Designing a minibinder for a chitin-binding type-2 domain-containing protein

The starting design is a helical minibinder of 83 residues, and its target is a chitin-binding type-2 domain-containing protein.

Target sequence: MFVLFSCSASDFVCPEEDIAETQCLGPKDCLYPNPQDCNSYIQCTVNADQVTGTPVVMPCQPNNPPLQWNDDTKECDYPENSTCPTGKESNIGS

Starting binder: MSAAEARRILEIMRRELDILEEQLQRQQQKQNREAIRQQQEIDWLKNMFDQYLQRFRNGQSVSEEHIIRLIEHFIEFVRRLNQ

Co-folded model of the target and the binder:
């Protein structure tokens, strides 16, 4: 069984300056917002050339309410703590 | 004790239970946030291992330093889970 969300993001180019600095080897290295979906983020892993990276879309952990990306903390979080521009409206229904 | 006094006492205690419920819900939210962080770190490790294992299967070069760093991350993560 494979997860379709672990496929690479076709439009995202992993920033090479971040790769050069960290090699994306830390758990909060090379993580970016997915502009297409507030409920996911992009993880880059360094390629064998150690210069370029491969982006993979990572879903936030299932939750109720659905979690959204916080780019300041590099974590999925409750909607009220999201940095996604369209994501904070979930408080309207309470 | 009069009936009016009893009713007032129950009303106060009932409102205090709402306050206590909110406090317990905040405590549970704090615990849930930690579980979310731990799951995200698991997801990160699994993706890293999947990518590097795929390089081995494809016969591609793999940095020994990167392997050592990943093993260290795994060991340290397991240590934190057991604290």
């Amino acid at each position: 069984m494979f997860v379709l969300f672990s496929c690479s993001a076709s439009d995202f180019v992993c920033p090479e300056e971040d790769i050069a600095e960290t090699q994306c080897l830390g758990p909060k290295d090379c993580l970016y917002p997915n502009p297409q979906d507030c409920n996911s983020y992009i993880q880059c892993t360094v390629n064998a050339d150690q210069v370029t990276g491969t982006p993979v879309v990572m879903p936030c952990q299932p939750n109720n309410p659905p979690l959204q990306w916080n780019d300041d903390t590099k974590e999925c979080d409750y909607p009220e703590n999201s940095t996604c521009p369209t994501g904070k409206e979930s408080n309207i229904g309470s | 004790m009069s009936a009016a006094e009893a009713r007032r006492i129950l009303e106060i205690m009932r409102r205090e239970l709402d306050i206590l419920e909110e406090q317990l819900q905040r405590q549970q939210q704090k615990q849930n946030r930690e579980a979310i962080r731990q799951q995200q770190e698991i997801d990160w490790l699994k993706n890293m291992f999947d990518q590097y294992l795929q390089r081995f299967r494809n016969g591609q070069s793999v940095s020994e330093e990167h392997i050592i760093r990943l093993i260290e991350h795994f060991i340290e993560f397991v240590r934190r889970l057991n604290q």

The binder's second helix lies across the target's strands and loops, from target Asp77 and Tyr78 at one end to Val46 at the other. Its third helix rests against the target loop around Leu25. All structures and binding outcomes here are computer predictions, not measurements. Mutations are always in the binder, and the parent sequence is the best design so far.

1. Q: Is the predicted effect of His66Asn on affinity positive, negative, or null? A: Negative. His66, in the third helix, packs against target Gln23, Leu25 and Gln50. The smaller asparagine reaches only Leu25, which may explain the loss. The starting design remains the parent.

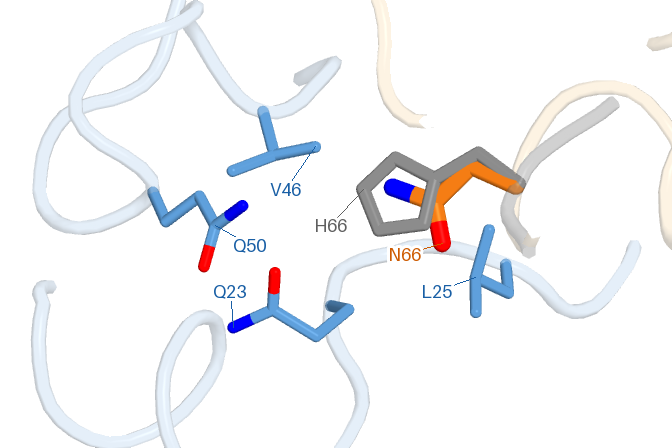
His66Asn near target Gln23, Leu25 and Gln50, with the old side chain gray, the new one orange and the target's residues blue. The close-ups each come from a single predicted structure, whose polar contacts are dashed; only those that persist from model to model count as bonds in the text.

2. Q: Does Leu20Ile + Asn32Ser + His73Asn retain, exceed, or fall short of the parent sequence's predicted binding? A: It exceeds it, and all three mutations are carried forward. Binder position 20, in the first helix, has no lasting target contact, and loop position 32 only grazes target Tyr78. Asn73, like the histidine before it, hydrogen-bonds to the backbone of target Leu25. These unchanged contacts do not explain the gain.

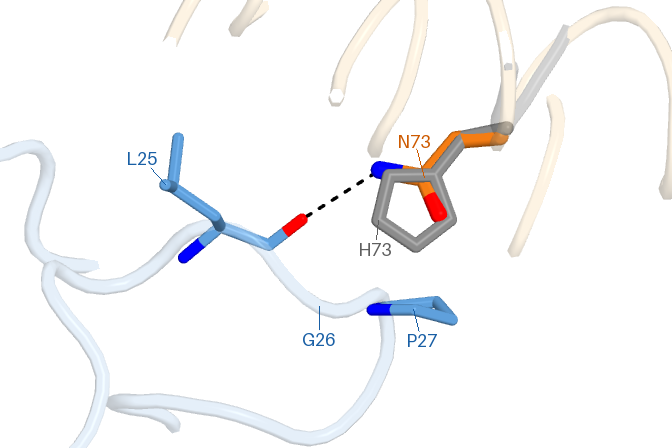
His73Asn beside target Leu25, Gly26 and Pro27.

3. Q: After Asn47Leu, is the binder predicted to bind more or less avidly? A: More avidly, it seems. This second-helix asparagine hydrogen-bonds to target Gln43 and touches Met58. Leucine gives up the bond but lies against target Gln43, Thr45, Val56 and Met58, a partly nonpolar strand surface that probably prefers a hydrocarbon side chain. Binder Gln51 also gains a hydrogen bond to target Thr45, while binder Trp44 loses its hold on target Gly26's backbone and Gln43. Leu47 joins the parent.

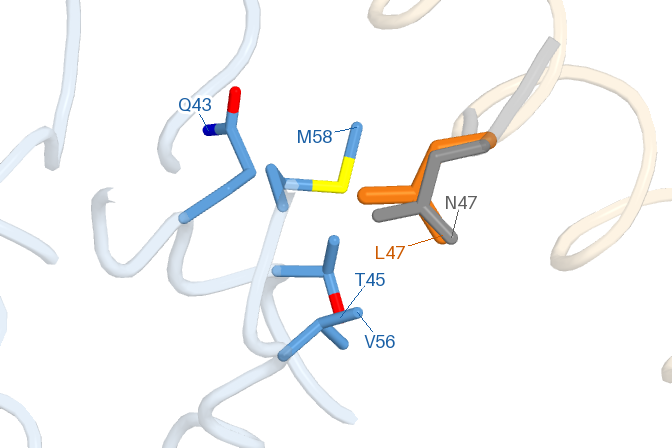
Asn47Leu with target Gln43, Thr45, Val56 and Met58.

4. Q: Does Gln51His + Ser63Pro + His66Asn compromise predicted binding relative to the parent sequence? A: No, it roughly matches it, and the parent stands. Binder His51 trades a hydrogen bond with target Thr45 for one with the Val46 backbone. Loop residue Pro63 settles against target Gln50, which serine only brushes, while Asn66 lets go of target Gln23 and Gln50. Gains and losses may cancel.

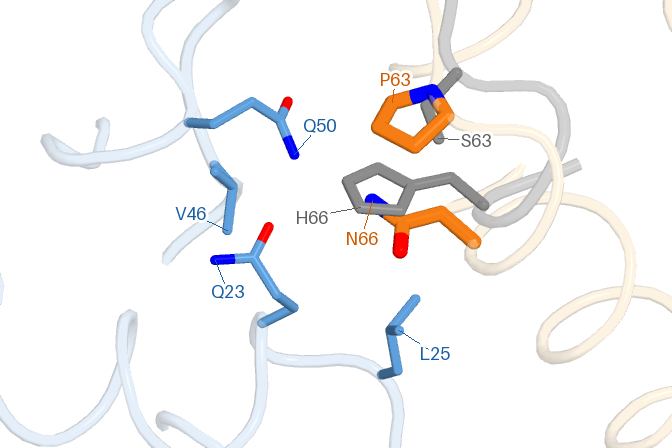
His66Asn and Ser63Pro near target Gln23, Leu25 and Gln50.

5. Q: In short, what is the expected effect of Gln54Arg + Arg55Tyr + His66Asn? A: It is expected to diminish binding sharply, and is set aside. Binder position 54 stays clear of the target. Arg55, late in the second helix, hydrogen-bonds to the backbone of target Val46, and tyrosine extends this to target Asn47 and Ala48. Asn66 loses target Gln50, and binder Gln51 loses its bond to target Thr45. The added hydrogen bonds do not rescue the variant, and no one mutation can be blamed.

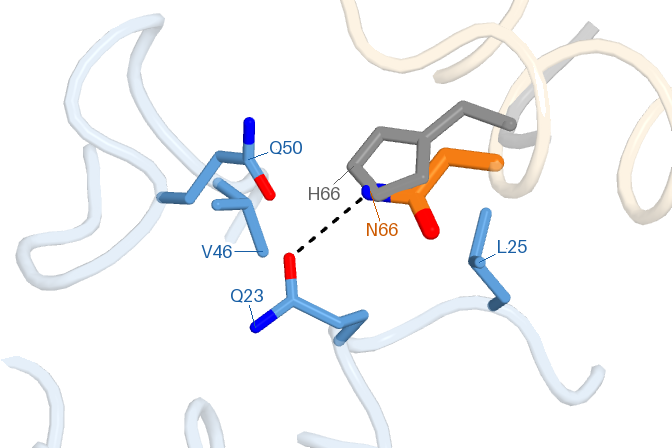
His66Asn with target Gln23, Leu25, Val46 and Gln50.

6. Q: If the current parent were built with His66Asn alone, would it be expected to bind better? A: Probably not; it would fall short, so histidine stays. Asparagine gives up a hydrogen bond to target Gln23 and packing against Gln23 and Gln50, and binder Met48 slips off target Leu25. The larger ring seems to fit this spot better.

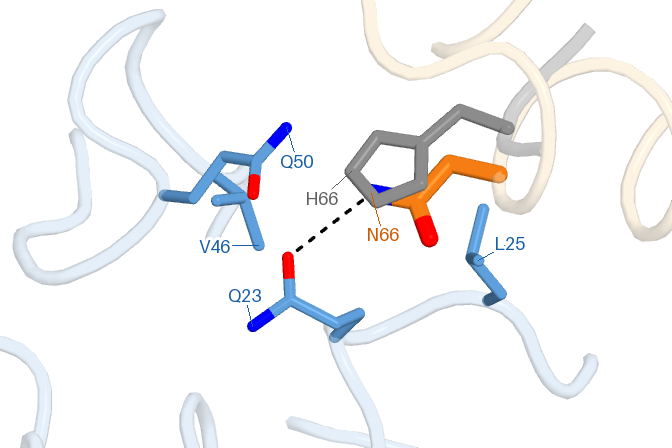
His66Asn among target Gln23, Leu25, Val46 and Gln50.

7. Q: Is the computed effect of Gln51His on affinity positive, negative, or null? A: Essentially null, so the parent is unchanged. Both side chains lie on target Thr45, and the hydrogen bond moves from that threonine to the Val46 backbone. This looks like an even exchange.

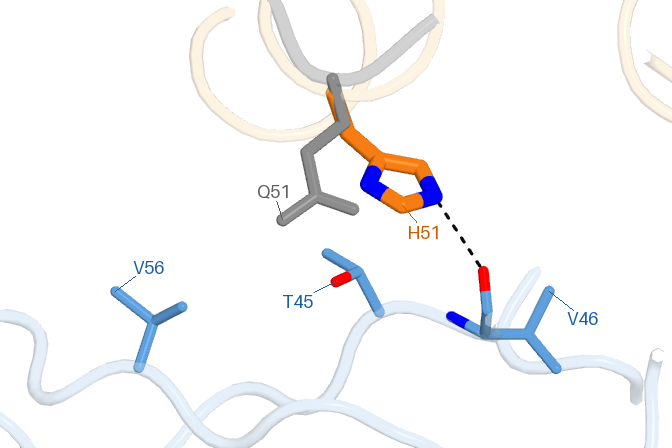
Gln51His beside target Thr45, Val46 and Val56.

8. Q: Does Arg55Leu retain, exceed, or fall short of the parent sequence's modelled binding? A: It falls far short and is dropped. Arginine hydrogen-bonds to the backbone of target Val46 and rests on target Asn47, whereas leucine only skims Ala48. Binder Gln51 also loses its bond to target Thr45. Arginine's reach, and perhaps its positive charge near an acidic target, may be what counts.

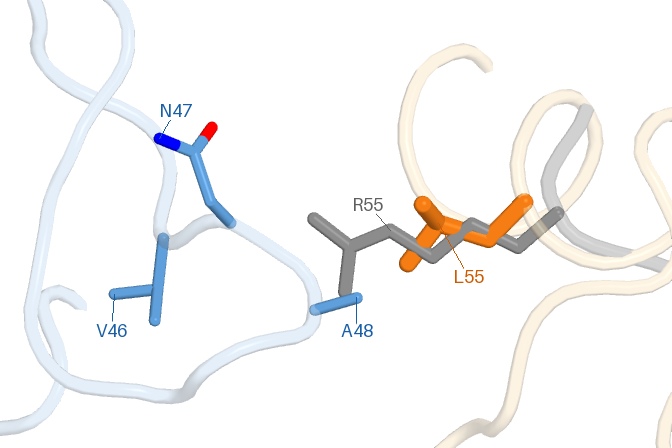
Arg55Leu near target Val46, Asn47 and Ala48.

9. Q: With Tyr52Arg, does the modelled binder bind more or less avidly? A: Apparently neither, and tyrosine stays. Either side chain at this second-helix position only brushes target Leu25 and Val46, probably too lightly for the change from aromatic to charged to matter.

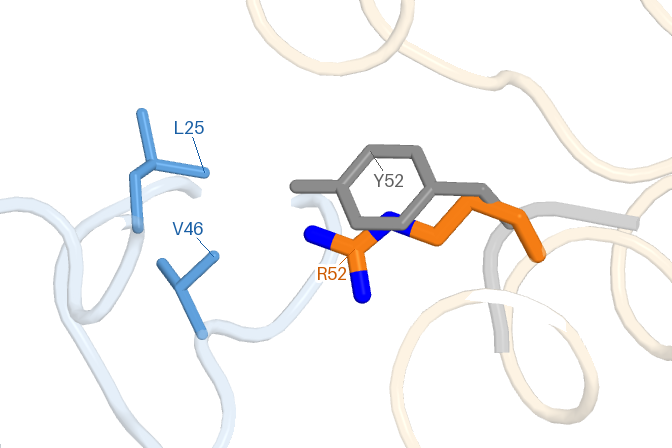
Tyr52Arg near target Leu25 and Val46.

10. Q: Does Leu47Val compromise predicted binding? A: No, it about matches the parent, which keeps leucine. Valine loses target Thr45 but still covers Gln43, Val56 and Met58, and binder Trp44 regains its contacts with target Gly26's backbone and Gln43. Nonpolar character seems to matter more here than exact size.

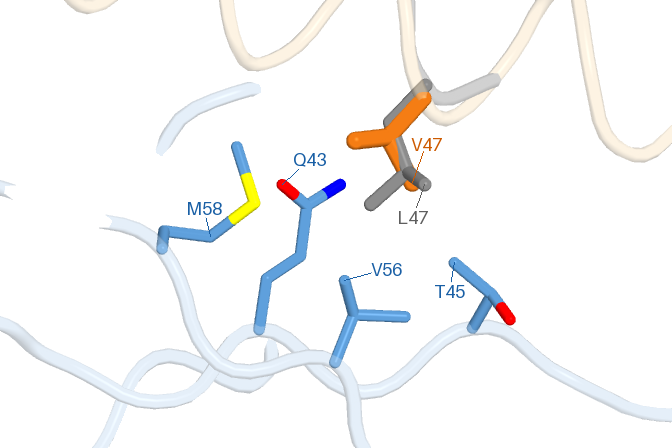
Leu47Val with target Gln43, Thr45, Val56 and Met58.

11. Q: What is Ile36Asn + Trp44Asn + His66Leu expected to do to binding? A: Diminish it greatly, so none is kept. In the second helix, Ile36 lies on target Leu67, Cys76 and Tyr78; asparagine keeps only Leu67 and adds a backbone hydrogen bond with target Gln61. Trp44 covers target Leu25, Gly26 and Pro27, which asparagine leaves for hydrogen bonds to Tyr41 and Gln43. Leu66 loses target Leu25 and the bond to Gln23. Lost nonpolar packing is a likely cause, though the mutations cannot be separated.

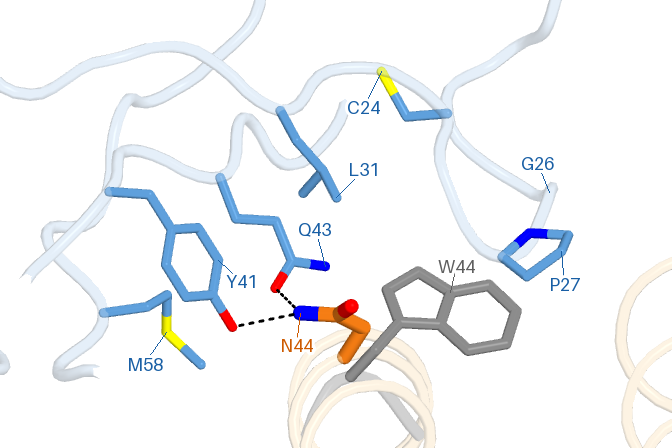
Trp44Asn with target Gly26, Pro27, Tyr41 and Gln43.

12. Q: Would a Ser32Tyr + Arg37Asn + Ser63Tyr variant be predicted to beat the parent sequence? A: Probably not; it would fall far short, and the parent stands. The two loop tyrosines, despite their bulk, merely graze target Tyr78 and Gln50. Asn37, in the second helix, reduces a salt bridge with target Glu75 to a neutral hydrogen bond. Binder Ile36 and Met48 also leave target Tyr78 and Leu25, respectively. The lost charge pair is one plausible cause.

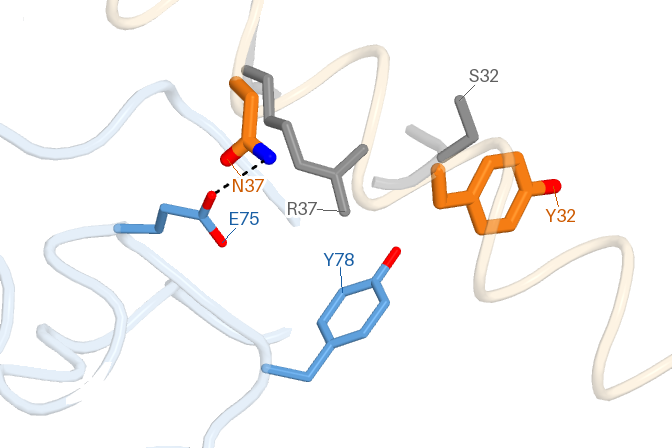
Arg37Asn and Ser32Tyr with target Glu75 and Tyr78.

13. Q: Is the modelled effect of Arg37Lys + Arg55Tyr + Asn73His positive, negative, or null? A: Strongly negative, and the variant is discarded. The binder adopts a different pose. Lys37 keeps its charge but has no stable target partner, Tyr55 moves to target Gln43, Thr45 and Val56, and His73 meets target Gln61 instead of the Leu25 backbone. With the whole binder displaced, the individual effects are unclear.

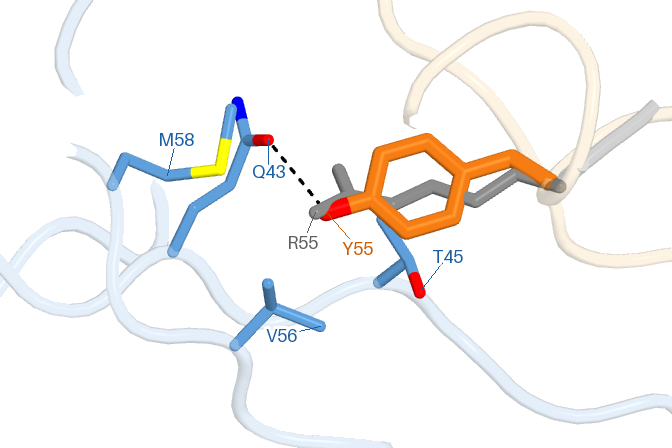
Arg55Tyr with target Gln43, Thr45, Val56 and Met58, the old binder laid onto the new pose.

14. Q: Does Gln51His + Arg55Leu + His66Asn retain, exceed, or fall short of the parent's computed binding? A: It falls short and is not kept. Leu55 loses the bond to target Val46's backbone, and Asn66 loses packing on target Gln23 and Gln50. The drop is milder than with Arg55Leu alone, perhaps because His51 now bonds to that backbone and binder Gln60 reaches target Ala48.

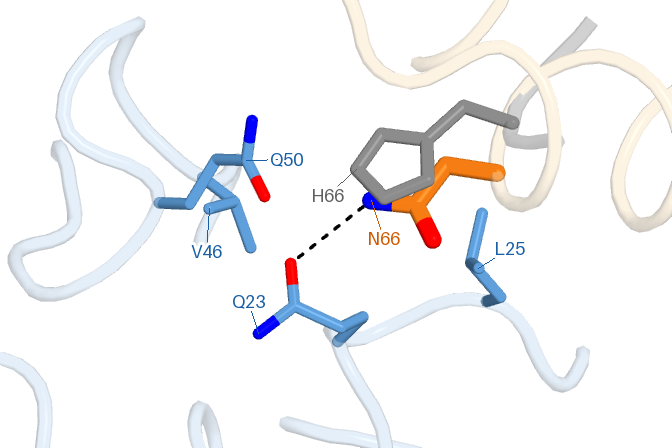
His66Asn beside target Gln23, Leu25, Val46 and Gln50.

15. Q: After Trp44Phe + Gln51His + Ser61Pro + Ser63Pro, is binding predicted to be more or less avid? A: More avid, it seems, and this becomes the parent. Phe44 preserves aromatic cover of target Leu25, Gly26 and Pro27, and His51 bonds to the Val46 backbone. The prolines make little or no target contact but may stiffen the binder's loop. Binder Tyr52 now packs on target Leu25, while binder His66 loses target Gln23, so that contact appears dispensable. Gln51His alone is neutral, and no single mutation can be credited.

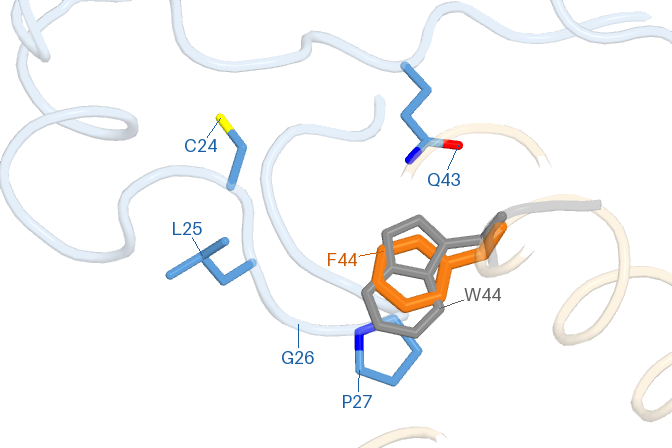
Trp44Phe beside target Leu25, Gly26 and Pro27.

16. Q: Does Gln31Val compromise predicted binding relative to the parent sequence? A: Yes, it does, and glutamine stays. Either residue at this loop position touches target Asn63 and makes a backbone hydrogen bond with target Tyr78. The contacts do not account for the loss.

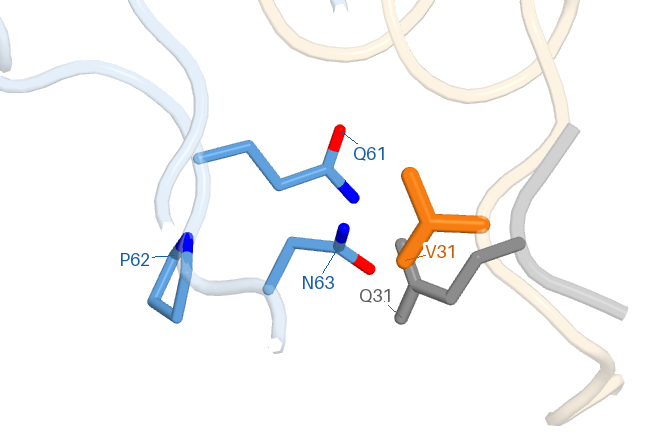
Gln31Val near target Gln61, Pro62 and Asn63.

The best design is variant 15, predicted to bind far better than the start, with a confidently modelled interface. It carries Leu20Ile + Asn32Ser + Trp44Phe + Asn47Leu + Gln51His + Ser61Pro + Ser63Pro + His73Asn.

Final binder: MSAAEARRILEIMRRELDIIEEQLQRQQQKQSREAIRQQQEIDFLKLMFDHYLQRFRNGQPVPEEHIIRLIENFIEFVRRLNQ

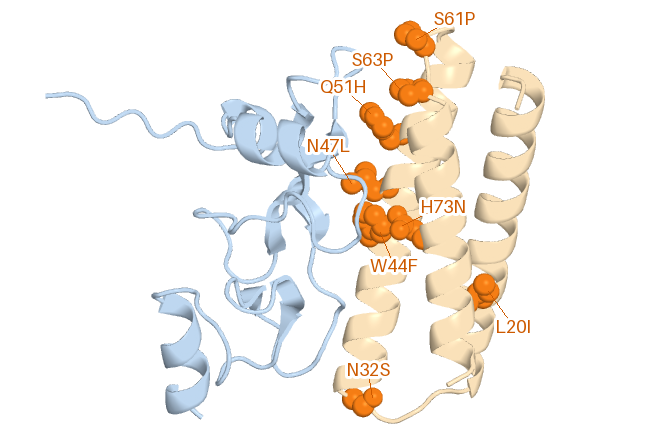
The final complex, with the target pale blue, the binder pale orange and the side chains that differ from the start as orange spheres.

What does this target want from a binder? The predictions favor a nonpolar center: leucine or valine at binder position 47 over target Val56 and Met58 and, on less direct evidence, an aromatic ring at 44 over target Leu25 to Pro27 and isoleucine at 36 against target Leu67 and Tyr78.

Around that center they favor arginine at binder position 55 and glutamine or histidine at 51, facing target Thr45 and Val46, with histidine at 66 and Asn73 beside target Leu25. At the other end, the best design retains binder Arg33 and Arg37, paired with target Asp77 and Glu75, and binder Gln40, bonded to the backbone of target Lys74 and Cys76, although positions 33 and 40 are never varied.

The predictions disfavor leucine at binder position 55, asparagine at 66 and valine at 31. Replacing Arg37, placing tyrosine at 55, or trading the nonpolar residues at 36 and 44 for asparagine also looks risky, though these are seen only in combination with other mutations.